# A nanobody against coral glycerol-3-phosphate O-acyltransferase 2

The nanobody covers a helical patch of glycerol-3-phosphate O-acyltransferase 2 from Scleractinia, together with the neighboring loops. This surface mixes nonpolar side chains with charged groups and exposed backbone.

Target sequence: MAILDSYQRKAKITTSMLNYLEGVTCNEVTGALYAFPRVHLPQKAIEEAKLNNCTPDEFYCWQMLEATGITPVPGTMFGQKQGTHHFRLTILHSEEKVAAMYDIISRFHKEFMLKYKDEEETEQ

Starting nanobody: QVQLVESGGGLVQAGDSLRLSCAASGRSSNNPGMGWFRQALGKEREFVAVITYSEKVTYYTDSVKGRFTISRDNAKNTVYLQMNSLKPEDTAVYYCARMIFLGIDGGIPLLRIFYWGQGTQVTVSS

A model of the two together, with the target as the first chain:
């Protein structure tokens, strides 16, 4: 069915792009409309989340929404393994817009990771 | 600690407009989403509208789309709800809320609410 084949192509592109991001891993998506990447958040971001009374997943999703208008769903809503962090992305309907969305997410993620990268000269 | 104070409620006739304001005071160390909820007599409190700090995203419950507009003035720490073409079913206590707006899942806004205002009554007569 052409609709299922289109979703599979978009899922593979999305999975490949997400796995390219620093600290992000994403399992192959099978027949779903969503990707569920794992993100390895810097400790400084985890601490900032606590100061804002939210989970690290919520903090990441909140910052993405504020910066880009993209609305991920924090992984804490899906019963994830303790100590891991995830977010859910809807796989876009339009293949033509997949690359544009990746550019937006990639830019956000790079800036987020840089902003919260530990000033590690003090790491002990 | 944030205090939220709503104003601008009142009694109006169907078809009229009202503008609600919500001023935030106290320590504000982050850039929260702000929103409006309402509670009609005998009903559960329901979501009305939300706006991000960046103002890039607004989202409305279906029954108010096209009639209500949420906006904010970050310099004044104030959020507004412009309510046009009011109907008797809009009668409720309107609550301002400060929250993290996490996204939208299946048409349902995902909100983590930290603070509520005291509410302001809006009554729309036929």

All structures and shifts in binding described here come from computation, not measurement. Each variant is built on the current lead, initially the starting nanobody, and compared with it.

## The helical face around target W62

The first variant combines P32A, T52R and L110G. Binder P32 grazes target W62, T52 rests against target L65 and E66, and L110 covers target V73 and M77. Once these changes are in the sequence, predicted affinity is lower, and they are dropped.

A32 meets target W62, while R52 bonds to target E66 and the L65 backbone. However, G110 has no lasting contact, the binder shifts, and its Y53 and S54 lose backbone hydrogen bonds with target E66. These losses probably outweigh the gains.

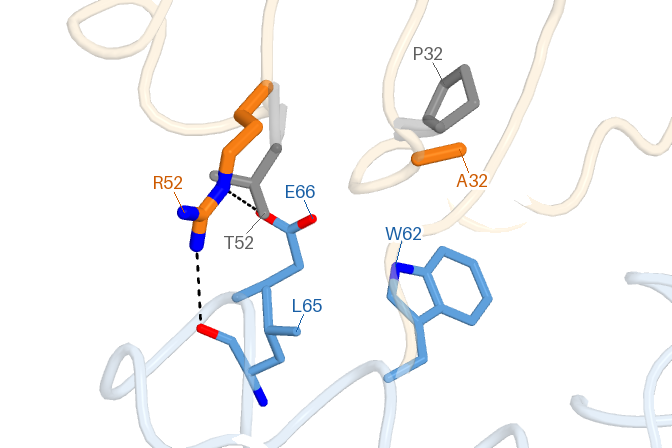
T52R and P32A beside target W62, L65 and E66, with old side chains gray, new ones orange and target residues blue. In every panel, a dashed line is a polar contact in that particular model; a bond that most other predictions lack is treated as absent in the text.

Next come I100K and R112N in CDR3. I100 touches target C54 and W62, while R112 hydrogen-bonds to the target N53 backbone and forms a salt bridge with target E58. With both in place, modelled binding is weaker than for the current lead.

K100 adds a hydrogen bond to target N52, but N112 disengages and binder F114 leaves target N53. The cost may lie in those losses or in placing a charge against nonpolar surface.

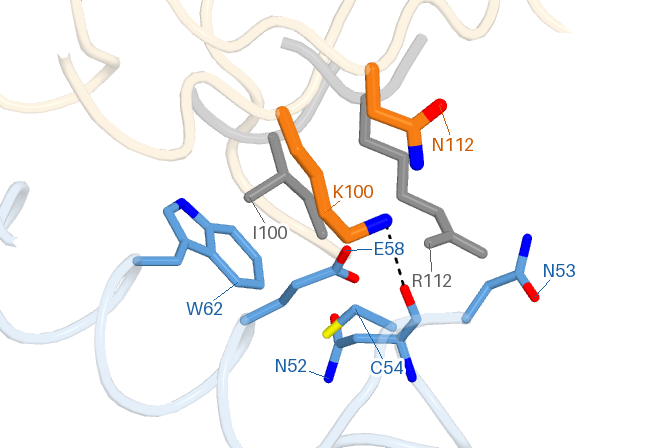
I100K and R112N beside target N52, N53, C54, E58 and W62.

K56Y and L102P replace a lysine bonded to the target A67 backbone and a leucine lying against target E58. Carrying both, the binder is expected to attach about as firmly, so the current lead stays. P102 additionally reaches target C61, W62 and P74, while Y56 loses the hydrogen bond; the effects may cancel.

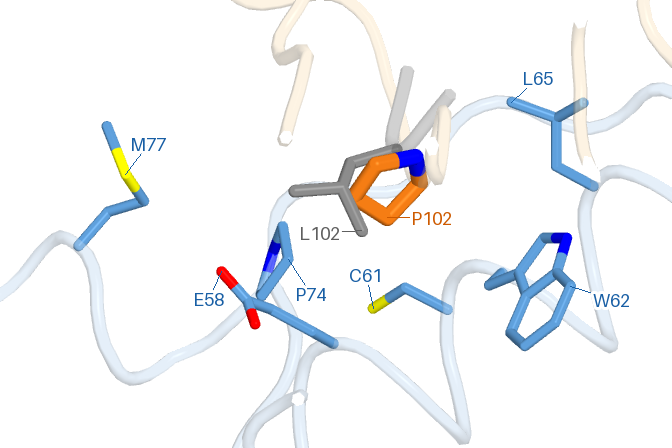
L102P among target E58, C61, W62 and P74.

R112T and F114Y alter the arginine paired with target E58 and the phenylalanine against target N53. Once they are introduced, computed affinity falls. T112 only brushes target E58, and Y114 hydrogen-bonds to the target N52 backbone, apparently a poor exchange for the earlier contacts.

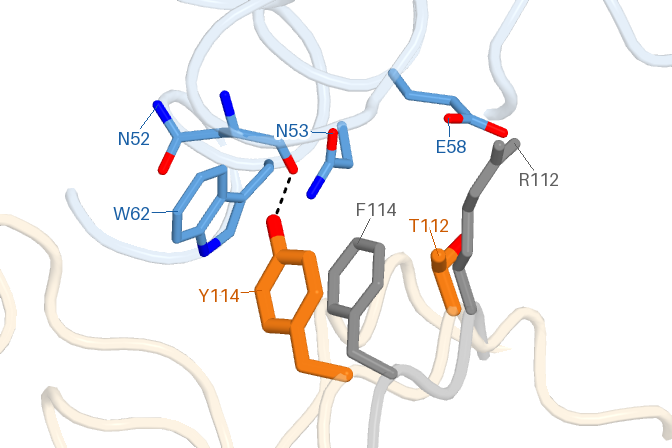
F114Y and R112T near target N52, N53, E58 and W62.

L102I alone reshapes the side chain against target E58. With it in place, predicted binding is stronger, and this variant becomes the current lead. I102 keeps that contact and adds target P74, while binder I104 settles against target T71. Branching nearer the backbone probably improves the fit without changing size or polarity.

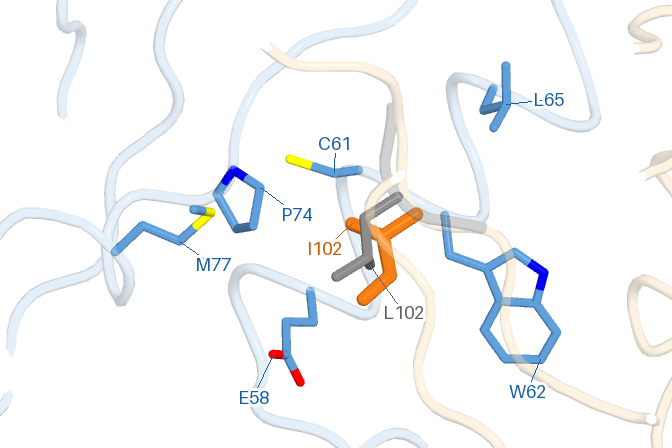
L102I among target E58, C61, W62 and P74.

## The helix end and adjoining loops

N30F, N31Y and K56D come together. N30 hydrogen-bonds to target N52, N31 skims target W62 and E66, and K56 bonds to the target A67 backbone. Carrying these changes, the binder is predicted to attach far less firmly. No reliable bound arrangement emerges, so contacts cannot explain the result.

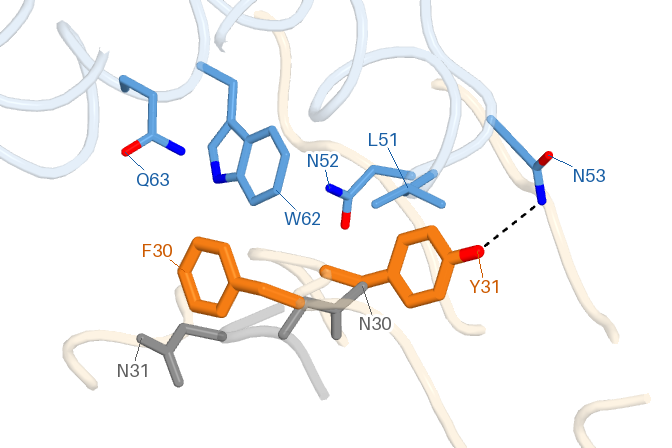
N30F and N31Y with target L51, N52, N53, W62 and Q63.

The next variant contains Y53G, I100M and G103L. The binder's Y53 backbone bonds to target E66, I100 touches target N52, C54 and W62, and G103 grazes target L65, T71 and P72. Once all three are made, expected affinity is lower.

G53 keeps the backbone bond, and L103 takes over target T71 from binder I104. M100 loses target N52, however, and binder I102 trades target E58 for W62. A poorer seating of CDR3 is one plausible cause.

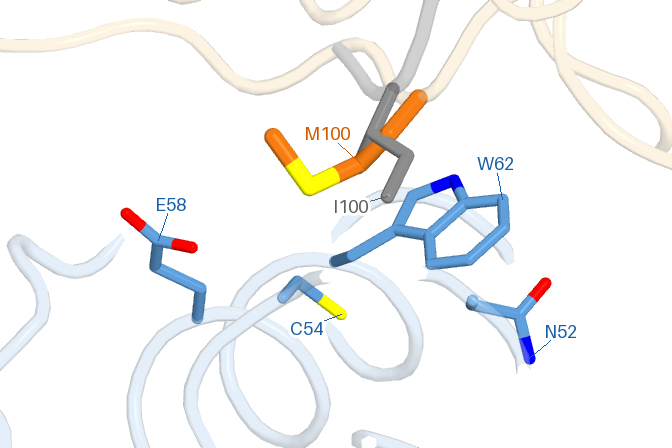
I100M beside target N52, C54, E58 and W62.

T52S and F101L shrink two residues that touch target L65, with T52 also meeting target E66. With the pair in place, computed binding is stronger, and both are carried forward.

L101 retains target L65, while S52 makes only light contact. Binder S54 and K56 gain contacts along target E66, T68 and G69, although CDR3 sheds some elsewhere. Smaller side chains may let CDR2 sit closer, but neither change can be credited alone.

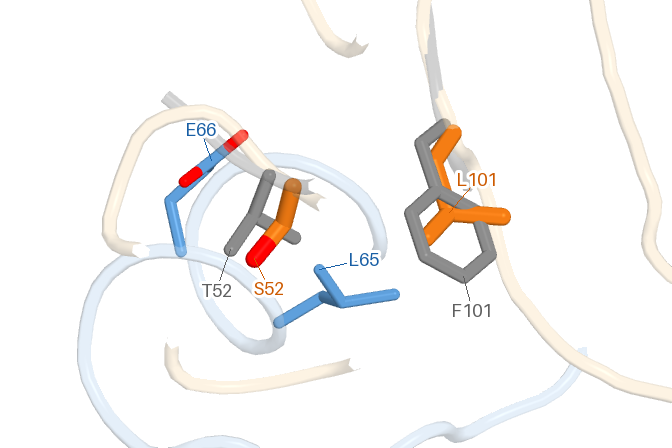
T52S and F101L beside target L65 and E66.

D105M, G106E and R112K all fall in CDR3. D105 touches target V73 and pairs with target R88, G106 has no stable partner, and R112 bonds to target N53 and E58. Carrying this set, the binder is expected to attach more firmly, and it becomes the current lead.

M105 lies across target V73, M77 and F78. E106 takes over the salt bridge to target R88 and hydrogen-bonds to target Y34, while K112 still pairs with target E58. Moving the acid one position along probably preserves the charge pairing while freeing position 105 to cover a nonpolar patch.

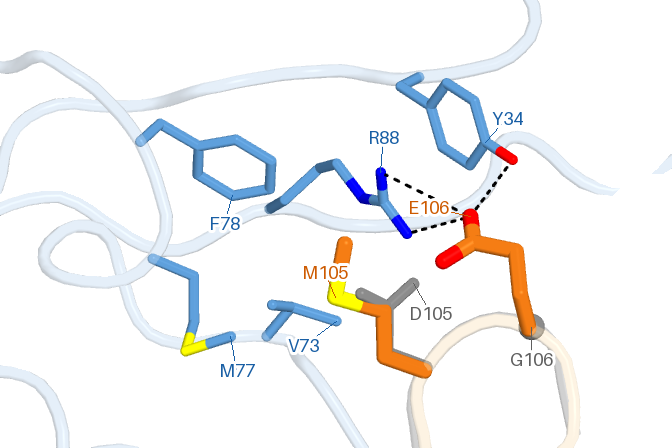
D105M and G106E with target Y34, V73, M77, F78 and R88.

## Around target L65 and E66

N31R lengthens a CDR1 residue that skims target W62 and E66. Once it is in the sequence, predicted affinity is essentially unchanged, and it is not kept. R31 remains peripheral and forms no salt bridge, which may explain the indifference, although binder N30 loses its bond to target N52.

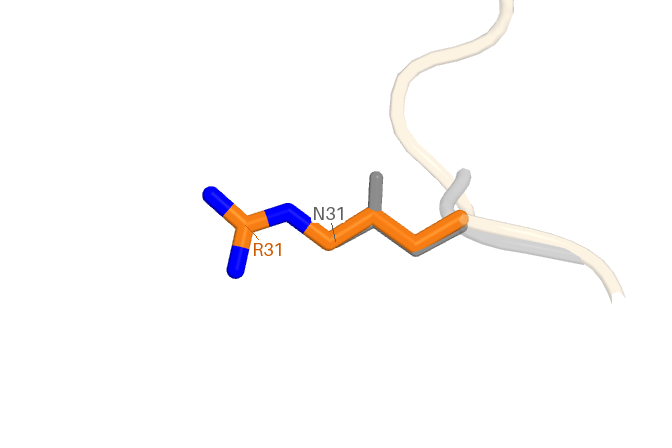
N31R, with no target residue near enough to be drawn.

Y53R and V57S alter CDR2, where the Y53 backbone bonds to target E66 and V57 covers target L65, G69 and T71. With both in place, modelled binding is much weaker than for the current lead. R53 preserves the backbone bond, but S57 scarcely reaches the surface and binder K56 loses target T68 and G69. Reduced nonpolar coverage is a likely contributor.

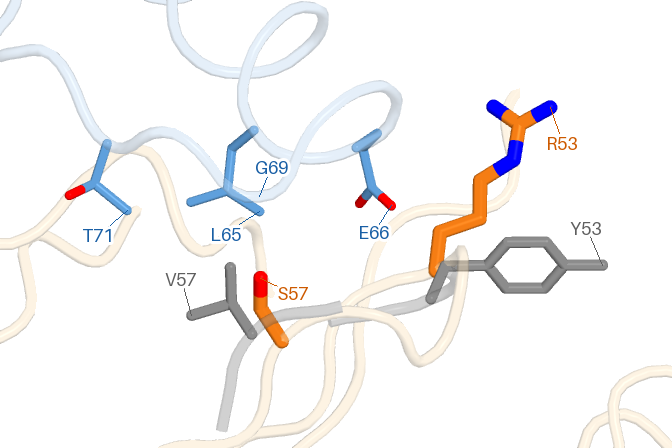
V57S and Y53R near target L65, E66, G69 and T71.

Y53F and I102V trim the same tyrosine and the isoleucine against target E58 and P74. Carrying them, the binder is predicted to hold about equally well, and the current lead stands. Both residues keep their contacts, suggesting that the removed hydroxyl and methyl groups contribute little.

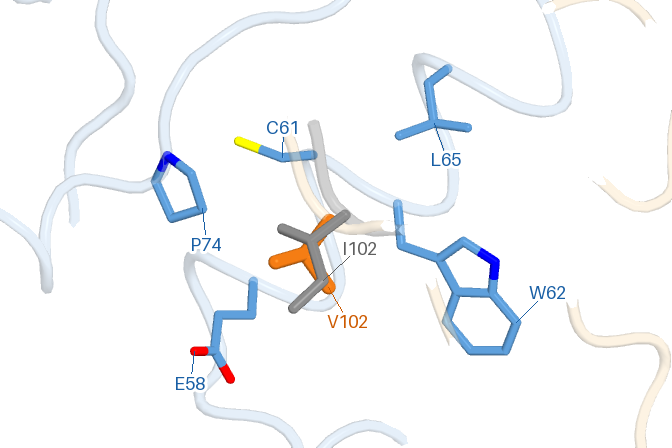
I102V among target E58, C61, W62, L65 and P74.

K56Y, I100P and I104F follow. K56 lies along target A67, T68 and G69, I100 touches target W62, and I104 brushes target T71 and V73. Once these changes are made, computed affinity drops sharply.

Local contacts largely survive, but binder V57 loses target T71 and binder E106 loses its bond to target Y34. Proline's restricted backbone or the added aromatic bulk may disturb the loops.

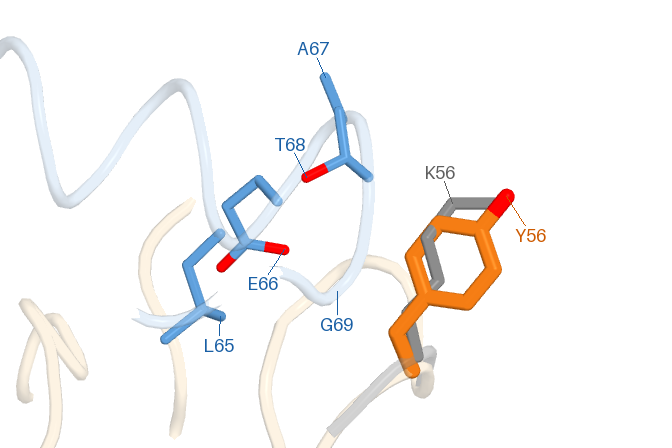
K56Y beside target E66, A67, T68 and G69.

L101E and M105L replace the leucine on target L65 and the methionine across target V73, M77 and F78. With these in place, predicted binding is far weaker. E101 still meets target L65, L105 largely withdraws from its patch, and binder E106 loses target Y34. A charge against nonpolar surface and a shorter reach could each be costly.

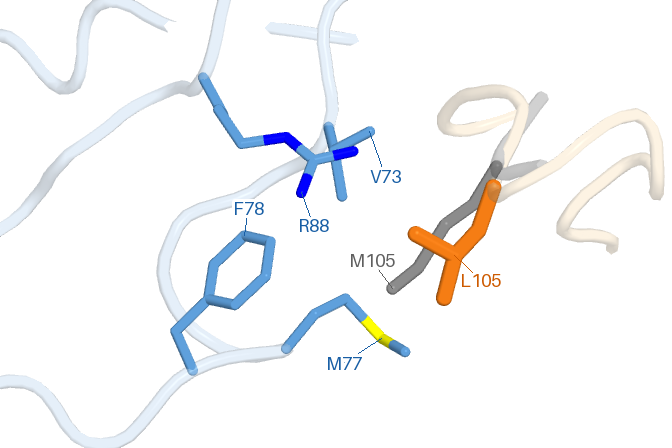
M105L near target V73, M77, F78 and R88.

S52G and L101I alter the serine grazing target L65 and E66 and the leucine on target L65. Carrying both, the binder is expected to attach much less firmly. I101 keeps its partner, but binder S54 and K56 lose contacts along target E66, A67 and T68. Glycine's flexibility or isoleucine's branching may unseat CDR2.

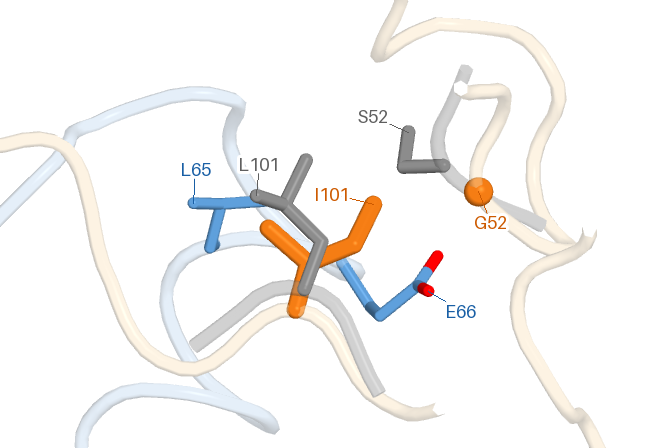
L101I and S52G beside target L65 and E66.

## The acidic sites at target E58 and E66

K112N replaces a lysine that touches target N53 and C54 and pairs with target E58. Once it is in the sequence, modelled affinity is about the same, and the lysine stays. N112 gives up the salt bridge but hydrogen-bonds to the target N53 backbone. The charge pair thus appears dispensable in this setting, a caution against blaming position 112 alone for earlier losses.

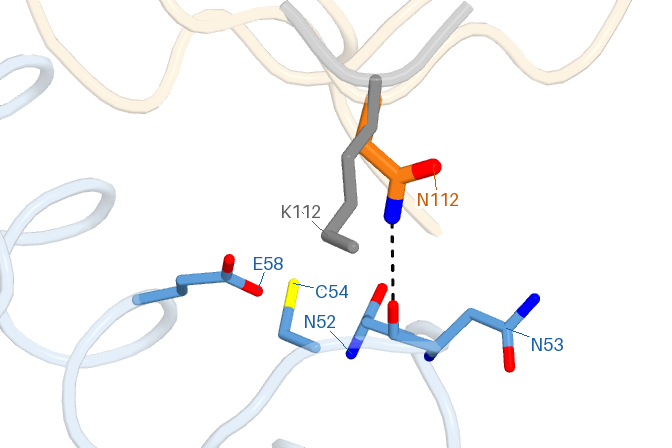
K112N beside target N52, N53, C54 and E58.

S52D and Y53W change the serine near target L65 and E66 and the tyrosine whose backbone bonds to target E66. With both in place, predicted binding is far weaker than for the current lead. The binder has no dependable placement, so repulsion between acids and crowding by tryptophan remain conjectures.

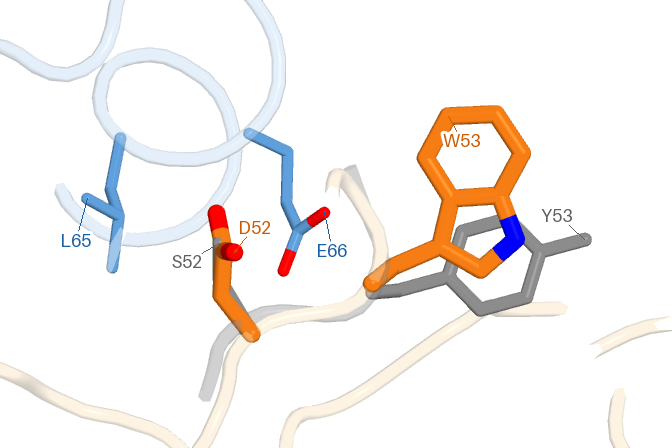
S52D and Y53W with target L65 and E66.

## The whole interface

The best design carries T52S, F101L, L102I, D105M, G106E and R112K. Its interface is confidently modelled, and it is predicted to bind far better than the starting nanobody.

Final sequence: QVQLVESGGGLVQAGDSLRLSCAASGRSSNNPGMGWFRQALGKEREFVAVISYSEKVTYYTDSVKGRFTISRDNAKNTVYLQMNSLKPEDTAVYYCARMILIGIMEGIPLLKIFYWGQGTQVTVSS

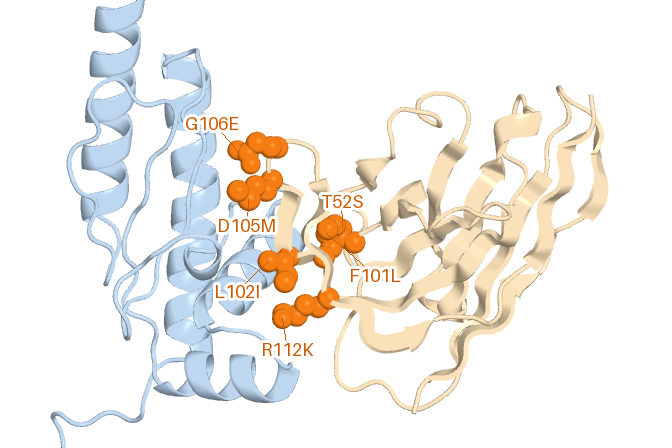
The final complex, with the target pale blue, the binder pale orange and side chains that differ from the start as orange spheres.

The predictions favor nonpolar CDR3 side chains spread across the helix and loop: I100 on target W62, L101 on target L65, a compact residue such as I102 against target E58 and P74, and L110 on target M77. They also favor a long nonpolar side chain at binder position 105 for target V73, M77 and F78, together with an acid at 106 for target Y34 and R88. In CDR2, they favor serine at 52, hydrogen bonds from S54 and the backbone of 53 to target E66, and nonpolar V57 near target L65.

Binder positions 31 and 112 show some tolerance for other polar residues. The changes to avoid, all judged only in combinations, are charge or glycine at binder positions 52 and 53, serine at 57, proline at 100, an acid at 101 and a shorter side chain at 105.